Researcher: What is the target, and where does the antibody sit on it?

Modeller: It is late endosomal/lysosomal adaptor and MAPK and MTOR activator 5 from Capsaspora owczarzaki. The site spans a helix end, neighboring strands and loops, and the C-terminus. All structures and outcomes here are computed from modelled interfaces, not measured.

Researcher: The target sequence is: MEQELTQAVNKIHQDGALGVVAADRQGLCLAARGTGTSSAASFVSLLAQRAKSLSSTAESPVVVIEADHFNVLISQQSDVTTAIWKQA

The starting Fv, numbered sequentially along each chain, is: VH: EVQLVESGGGVVQPGGSLRLSCVASGFTLSDSKMNWVRQAPGKGLEWVAFVRARGNRGYYAESVRGRFTISRDDSKNTVFLQMDSLRPEDTAIYYCAKDPVPEPGGRETAYYDHWGQGTLVTVSS VL: QSALTQPASVSGSPGQSITISCTGTTSDIGAYDYVSWYQQHPGKAPKAIIFDVSRRPSGISNRFSGSKFGNTASLTISGLQAEDEADYYCAAFDITRGLLFGGGTKVTVL

This is the structural model for those sequences.
Amino acid sequence: MEQELTQAVNKIHQDGALGVVAADRQGLCLAARGTGTSSAASFVSLLAQRAKSLSSTAESPVVVIEADHFNVLISQQSDVTTAIWKQA
Amino acid sequence: EVQLVESGGGVVQPGGSLRLSCVASGFTLSDSKMNWVRQAPGKGLEWVAFVRARGNRGYYAESVRGRFTISRDDSKNTVFLQMDSLRPEDTAIYYCAKDPVPEPGGRETAYYDHWGQGTLVTVSS
Amino acid sequence: QSALTQPASVSGSPGQSITISCTGTTSDIGAYDYVSWYQQHPGKAPKAIIFDVSRRPSGISNRFSGSKFGNTASLTISGLQAEDEADYYCAAFDITRGLLFGGGTKVTVL
Repeated sequence: MEQELTQAVNKIHQDGALGVVAADRQGLCLAARGTGTSSAASFVSLLAQRAKSLSSTAESPVVVIEADHFNVLISQQSDVTTAIWKQA
Repeated sequence: EVQLVESGGGVVQPGGSLRLSCVASGFTLSDSKMNWVRQAPGKGLEWVAFVRARGNRGYYAESVRGRFTISRDDSKNTVFLQMDSLRPEDTAIYYCAKDPVPEPGGRETAYYDHWGQGTLVTVSS
Repeated sequence: QSALTQPASVSGSPGQSITISCTGTTSDIGAYDYVSWYQQHPGKAPKAIIFDVSRRPSGISNRFSGSKFGNTASLTISGLQAEDEADYYCAAFDITRGLLFGGGTKVTVL
């Protein structure tokens, strides 16, 4: 299970993502690749939890953060939050 | 075949304005992030601005922020650079350059895969 | 001042190999594999010859190769030919500044 998550994170990063992090419900970093992404685990988990509070459905929304030179895509499935940094 | 053709360069006095155009063909312009890169005579390459795919949200180098505006008109396959309050240090060849068009399941990358021939802007008294 | 440091010039004889360095920081070359190289002949537009550190666009000779170690990227031209005489620019991605260029290297074939 944890090996499968690490393999998925590695694959996304190897396919060119700037960074990838997977976090649990408490914001603990489960897997990360790319500079600085492990330190974001609690932040992206909290963002996903707060975004779910805005949804009227049981499914968690996808959060997209657009910065000047990159985007962050944050999604939650089961108890795992995944955030992906992509260039703009 | 991808082609990018710039036009609109010329000679202008300091404080003047010019509008550059980049006509694109051979790809779906709306799917691509588009850039202007300039090169002063005898100098290196300097990124100026880009516009995001599917929209007119632009980003600028600090040296041109507040003076230049990038935009796109996808119906005309054209990217524009409106240059206002021109200064002598803006003298350069201006190139239109594109990022690779993303493919589903494809690799993420960042480089300028195609360039136009450039258009010369000269700002002198 | 260029964000990435390249030597001003490099020269070699036909048939030899030359290497051009491009030094950045932990925030650009050291952080991301978005490293590219561009060839520019006099009076012409730049042309991409390497991307993602070591990949070649379609139509680019395998005499061009790229690599990186730590904060330094390298372009190697093997089997040097007269038409390789040009200016060469590296570029690398920085998450706060976007794609940064080196100052350029003039390659001379002796």

Step one changes light-chain Ile95 to Leu and Thr96 to Leu, in CDR-L3. What happens?

Modeller: The ranking is essentially unchanged, so the starting design remains the template. Leu95 keeps the contact with target Phe70 but loses Leu18, while light-chain Tyr32 gains a hydrogen bond to target Thr35. Either residue at 96 only grazes target His69.

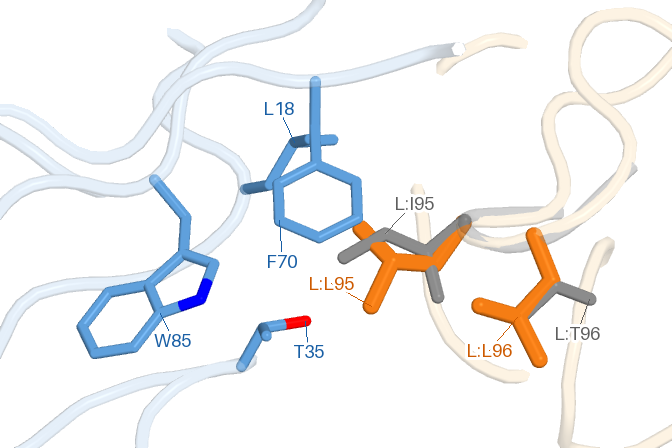
Light-chain Ile95 to Leu and Thr96 to Leu near target Leu18 and Phe70, with old side chains gray, new ones orange and target residues blue. Each close-up shows one of several predicted models, with close polar atoms joined by dashes; some don't hold up in repeat predictions, and the text doesn't count them.

Researcher: And light-chain Arg97 to Tyr with Gly98 to His?

Modeller: That ranks far lower and is dropped. Both original residues merely brush target His69, and the variant has no reliable pose. Two rings may crowd the loop.

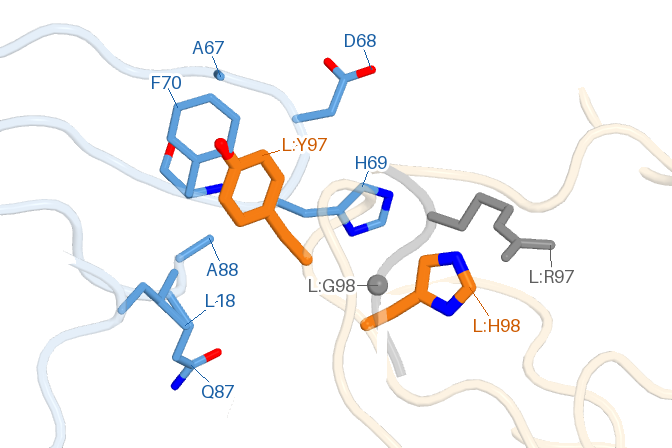
Light-chain Arg97 to Tyr and Gly98 to His, overlaid on the earlier pose near target Asp68, His69 and Phe70.

Researcher: What about light-chain Thr96 to Asn with Gly98 to Tyr?

Modeller: It is computed to be strongly unfavorable, so the template stays. Little direct contact with target His69 is at stake, yet the placement becomes uncertain. Glycine permits backbone angles that other residues resist, and CDR-L3 may need that at 98.

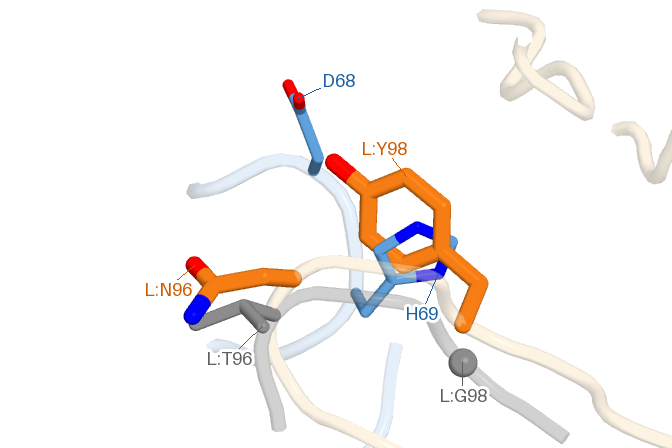
Light-chain Thr96 to Asn and Gly98 to Tyr, overlaid on the earlier pose near target Asp68 and His69.

Researcher: Next is light-chain Tyr34 to Ser, in CDR-L1, with Thr96 to Asp.

Modeller: It ranks lower and is set aside. Tyr34 lies against target Gly16, Leu18 and Gln87 and hydrogen-bonds to the Gly16 backbone. Serine is probably too short to cover that surface, though the variant has no dependable pose to inspect.

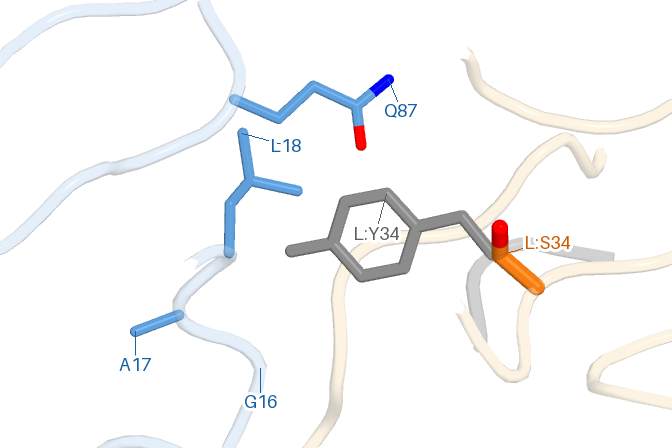
Light-chain Tyr34 to Ser near target Gly16, Leu18 and Gln87.

Researcher: And light-chain Tyr34 to Thr with Thr96 to Ala?

Modeller: The pair ranks much lower and is discarded. Again no clear pose emerges. Threonine offers a hydroxyl without the ring, which suggests the bulk at 34 matters, although position 96 changes too.

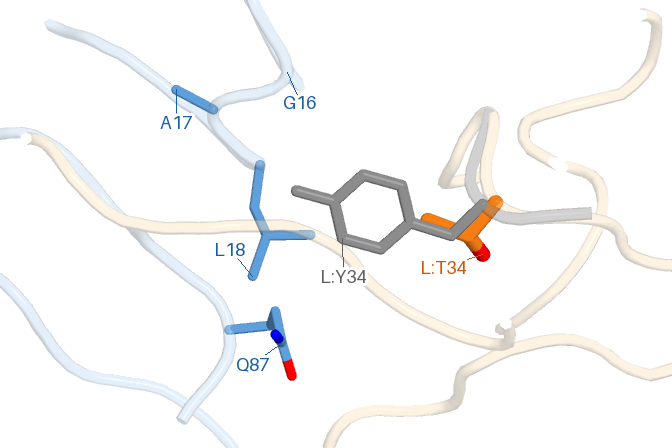
Light-chain Tyr34 to Thr, overlaid on the earlier pose near target Gly16, Leu18 and Gln87.

Researcher: How does light-chain Arg97 to Gln with Gly98 to Leu fare?

Modeller: It is computed to be highly unfavorable, and the template stands. The loop's position beside target His69 can no longer be predicted confidently. Losing Gly98 is the common thread with steps two and three.

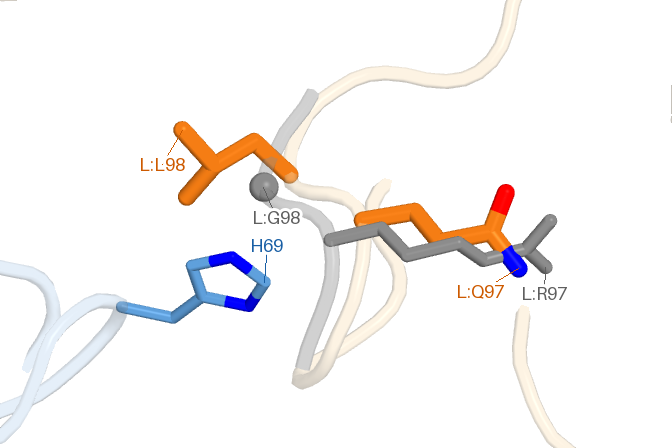
Light-chain Arg97 to Gln and Gly98 to Leu near target His69.

Researcher: What of heavy-chain Tyr59 to Val, in CDR-H2, with light-chain Arg97 to Val?

Modeller: This ranks higher and becomes the template. Val59 rests against target Asp68 as tyrosine does, and heavy-chain Arg52 gains a hydrogen bond to the Asp68 backbone. Light-chain Val97 hydrogen-bonds through its own backbone to target His69. Smaller side chains may let this target loop settle closer, but neither substitution is isolated.

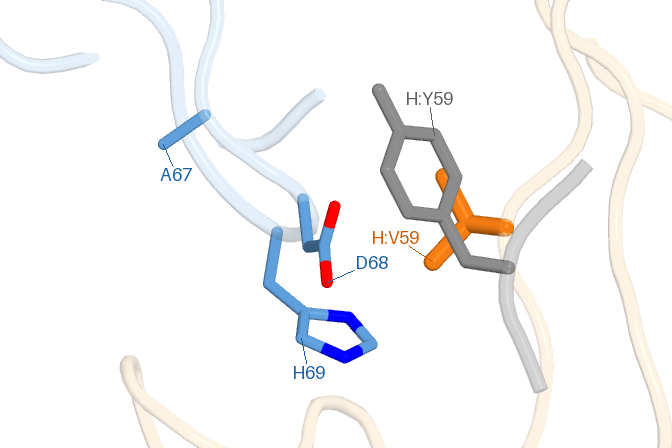
Heavy-chain Tyr59 to Val near target Ala67, Asp68 and His69.

Researcher: Then heavy-chain Val59 to Tyr, with light-chain Arg55 to Lys in CDR-L2?

Modeller: That ranks far lower, so both are rejected. Tyr59 still meets target Asp68, and heavy-chain Arg52 picks up target Ala88, but hydrogen bonds disappear from Arg52 to the Asp68 backbone and from heavy-chain Lys33 to target Gln87. Light-chain 55 has no stable contact either way, making bulk at 59 the likelier cause.

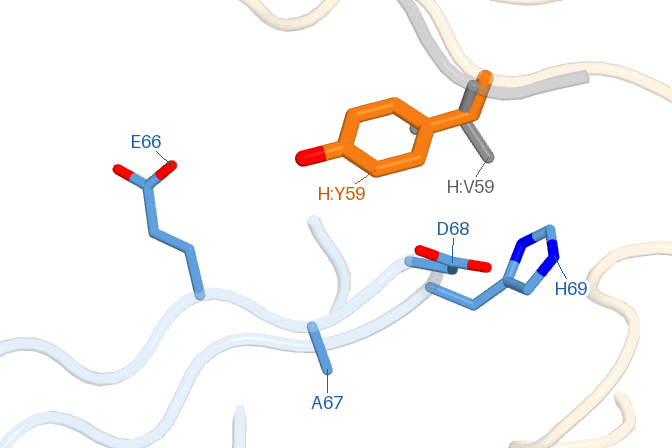
Heavy-chain Val59 to Tyr near target Glu66, Asp68 and His69.

Researcher: What about heavy-chain Glu108 to Leu, in CDR-H3, with light-chain Ile95 to Leu?

Modeller: The combination is computed to be favorable, and both enter the template. Leu108 gives up the salt bridge to target Lys86 but keeps the backbone hydrogen bond to Asp15, and its packing extends from Gly16 and Lys86 to Ala17. Light-chain Leu95 again loses target Leu18. I infer that nonpolar contact at 108 outweighs the charge pair.

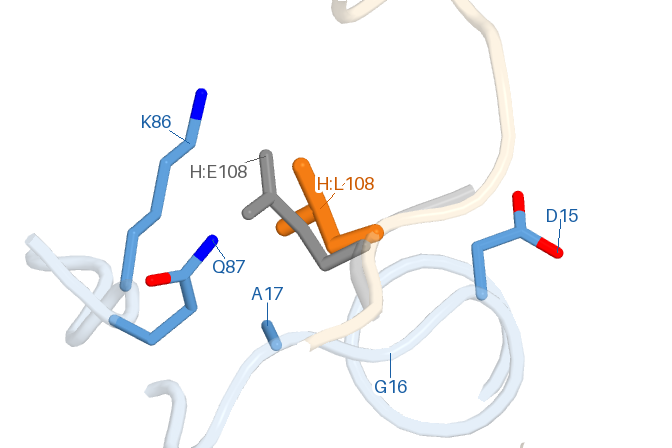
Heavy-chain Glu108 to Leu near target Asp15, Gly16, Ala17 and Lys86.

Researcher: And heavy-chain Asp99 to Val, also in CDR-H3, with light-chain Thr96 to Leu?

Modeller: It ranks lower and is not kept. Asp99 only skims target Gln87, yet in the variant heavy-chain Lys33 and Ala110 lose Gln87, and Leu108 loses target Ala17. Light-chain Leu96 is tolerated in step one, so Asp99 may be organizing its neighbors.

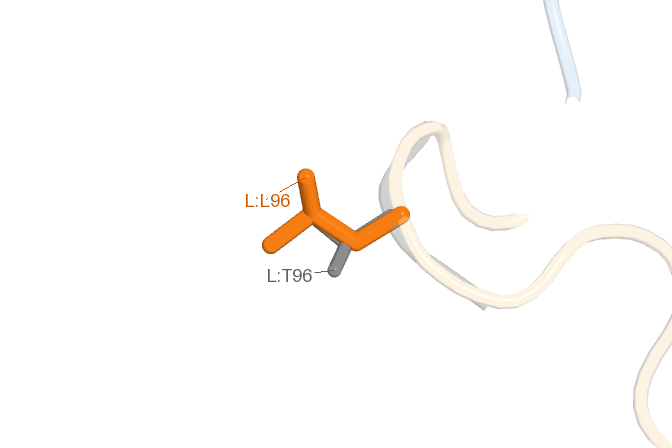
Light-chain Thr96 to Leu, with no target residue close enough to draw.

Researcher: How about heavy-chain Thr109 to Gln with light-chain Val97 to Tyr?

Modeller: The result is about level, leaving the template as it is. Position 109 bonds to target Gln87 through its backbone, which either residue supplies. Heavy-chain Arg57 gains a salt bridge to target Asp68. Light-chain Tyr97, like Val97 in this template, scarcely reaches target His69, and its tolerance points to Gly98 as the issue in step two.

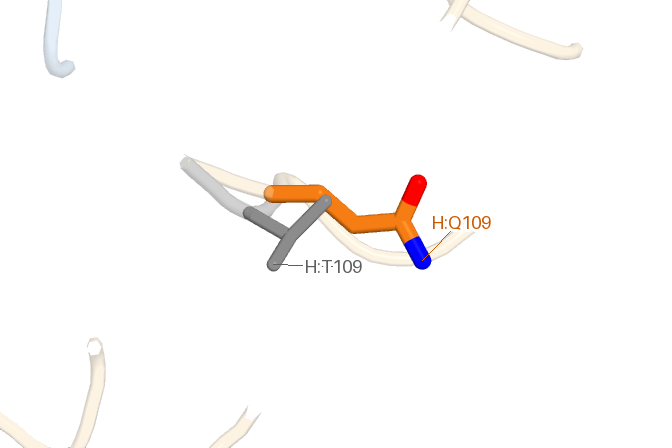
Heavy-chain Thr109 to Gln, with no target residue close enough to draw.

Researcher: Next, heavy-chain Leu108 to Ile with light-chain Phe93 to His in CDR-L3?

Modeller: These are computed to be strongly unfavorable and go no further. Ile108 preserves leucine's contacts, and heavy-chain Arg57 bridges to target Asp68. Light-chain His93 keeps target Gln87 and hydrogen-bonds to the His69 backbone, but loses phenylalanine's packing against Leu18 and His69. A polar ring probably suits this patch poorly.

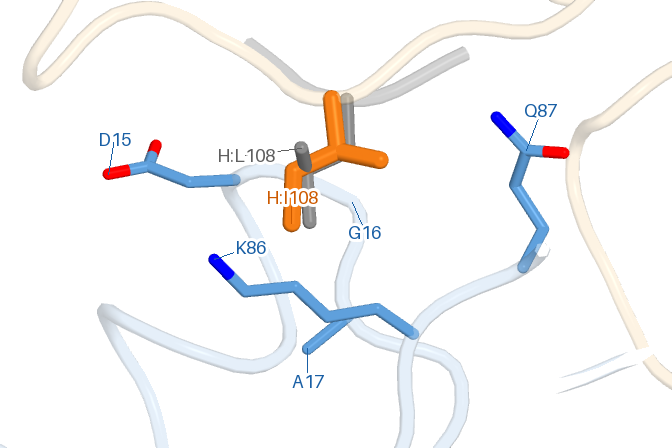
Heavy-chain Leu108 to Ile near target Gly16, Ala17 and Lys86.

Researcher: And light-chain Tyr34 to Phe with Leu95 to Ile?

Modeller: The rank hardly moves, so neither carries forward. Phe34 loses the hydrogen bond to target Gly16 but still covers Gly16, Leu18 and Gln87. Ile95 regains target Leu18, while heavy-chain Leu108 loses target Ala17. Given the serine and threonine results, the ring at 34 seems more important than its hydroxyl.

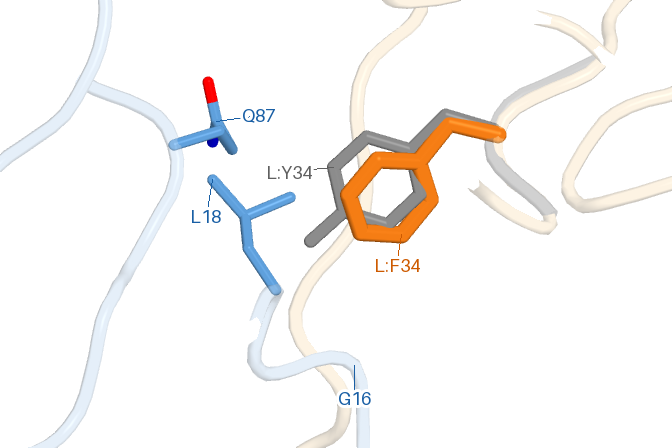
Light-chain Tyr34 to Phe near target Gly16, Leu18 and Gln87.

Researcher: What about heavy-chain Asn56 to Thr, in CDR-H2, with light-chain Leu95 to Ile?

Modeller: This pair ranks higher and forms the new template. Ile95 reaches both target Leu18 and Phe70. Heavy-chain 56 makes no lasting contact, but neighboring Arg57 shifts its backbone-directed hydrogen bond from target Glu66 to Ala67 and gains a salt bridge to Asp68. Heavy-chain Arg52 adds contact with target Ala88. Thr56 may reshape the loop, though the credit cannot be divided.

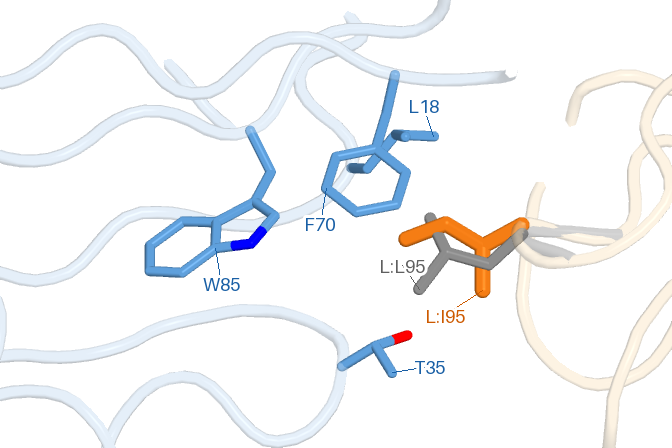
Light-chain Leu95 to Ile near target Leu18 and Phe70.

Researcher: And light-chain Ile95 to Leu with Gly98 to Leu?

Modeller: It ranks much lower, and the template holds. No trustworthy pose remains beside target Leu18, His69 and Phe70. Leu95 is tolerated elsewhere, so suspicion again falls on replacing Gly98.

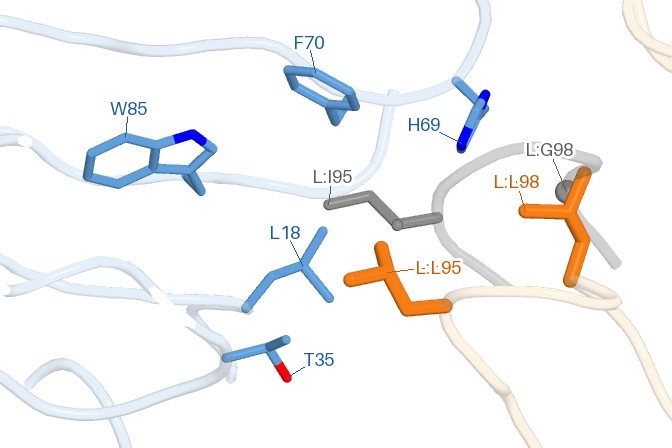
Light-chain Ile95 to Leu and Gly98 to Leu near target Leu18, His69 and Phe70.

Researcher: Which design is best overall?

Modeller: The template from step fourteen, which ranks far higher than the start and has a confidently predicted interface. It carries heavy-chain Asn56 to Thr, Tyr59 to Val and Glu108 to Leu, plus light-chain Arg97 to Val.

Its sequence is: VH: EVQLVESGGGVVQPGGSLRLSCVASGFTLSDSKMNWVRQAPGKGLEWVAFVRARGTRGVYAESVRGRFTISRDDSKNTVFLQMDSLRPEDTAIYYCAKDPVPEPGGRLTAYYDHWGQGTLVTVSS VL: QSALTQPASVSGSPGQSITISCTGTTSDIGAYDYVSWYQQHPGKAPKAIIFDVSRRPSGISNRFSGSKFGNTASLTISGLQAEDEADYYCAAFDITVGLLFGGGTKVTVL

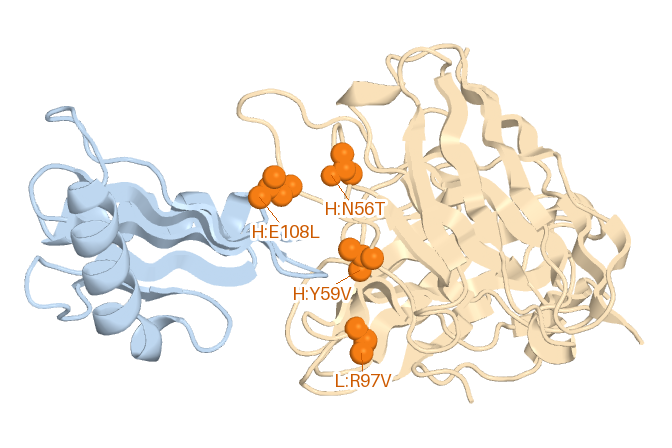
The final complex, with the target pale blue, the binder pale orange and side chains that differ from the start as orange spheres.

Researcher: What does this target want from a binder?

Modeller: The predictions favor heavy-chain Arg52 and Arg57 facing acidic target Glu66 and Asp68, with compact Val59 alongside and Thr56 in the loop. Heavy-chain Lys33 holds target Gln87 and Ala88, while CDR-H3 supplies backbone hydrogen bonds and nonpolar Leu108 over target Gly16, Ala17 and Lys86.

Around target Leu18, they favor an aromatic ring at light-chain 34, phenylalanine at 93 and an aliphatic residue at 95 that reaches target Phe70. Although the evidence comes from paired substitutions, they argue against replacing light-chain Gly98 or heavy-chain Asp99, shrinking light-chain 34, making light-chain 93 polar or restoring tyrosine at heavy-chain 59.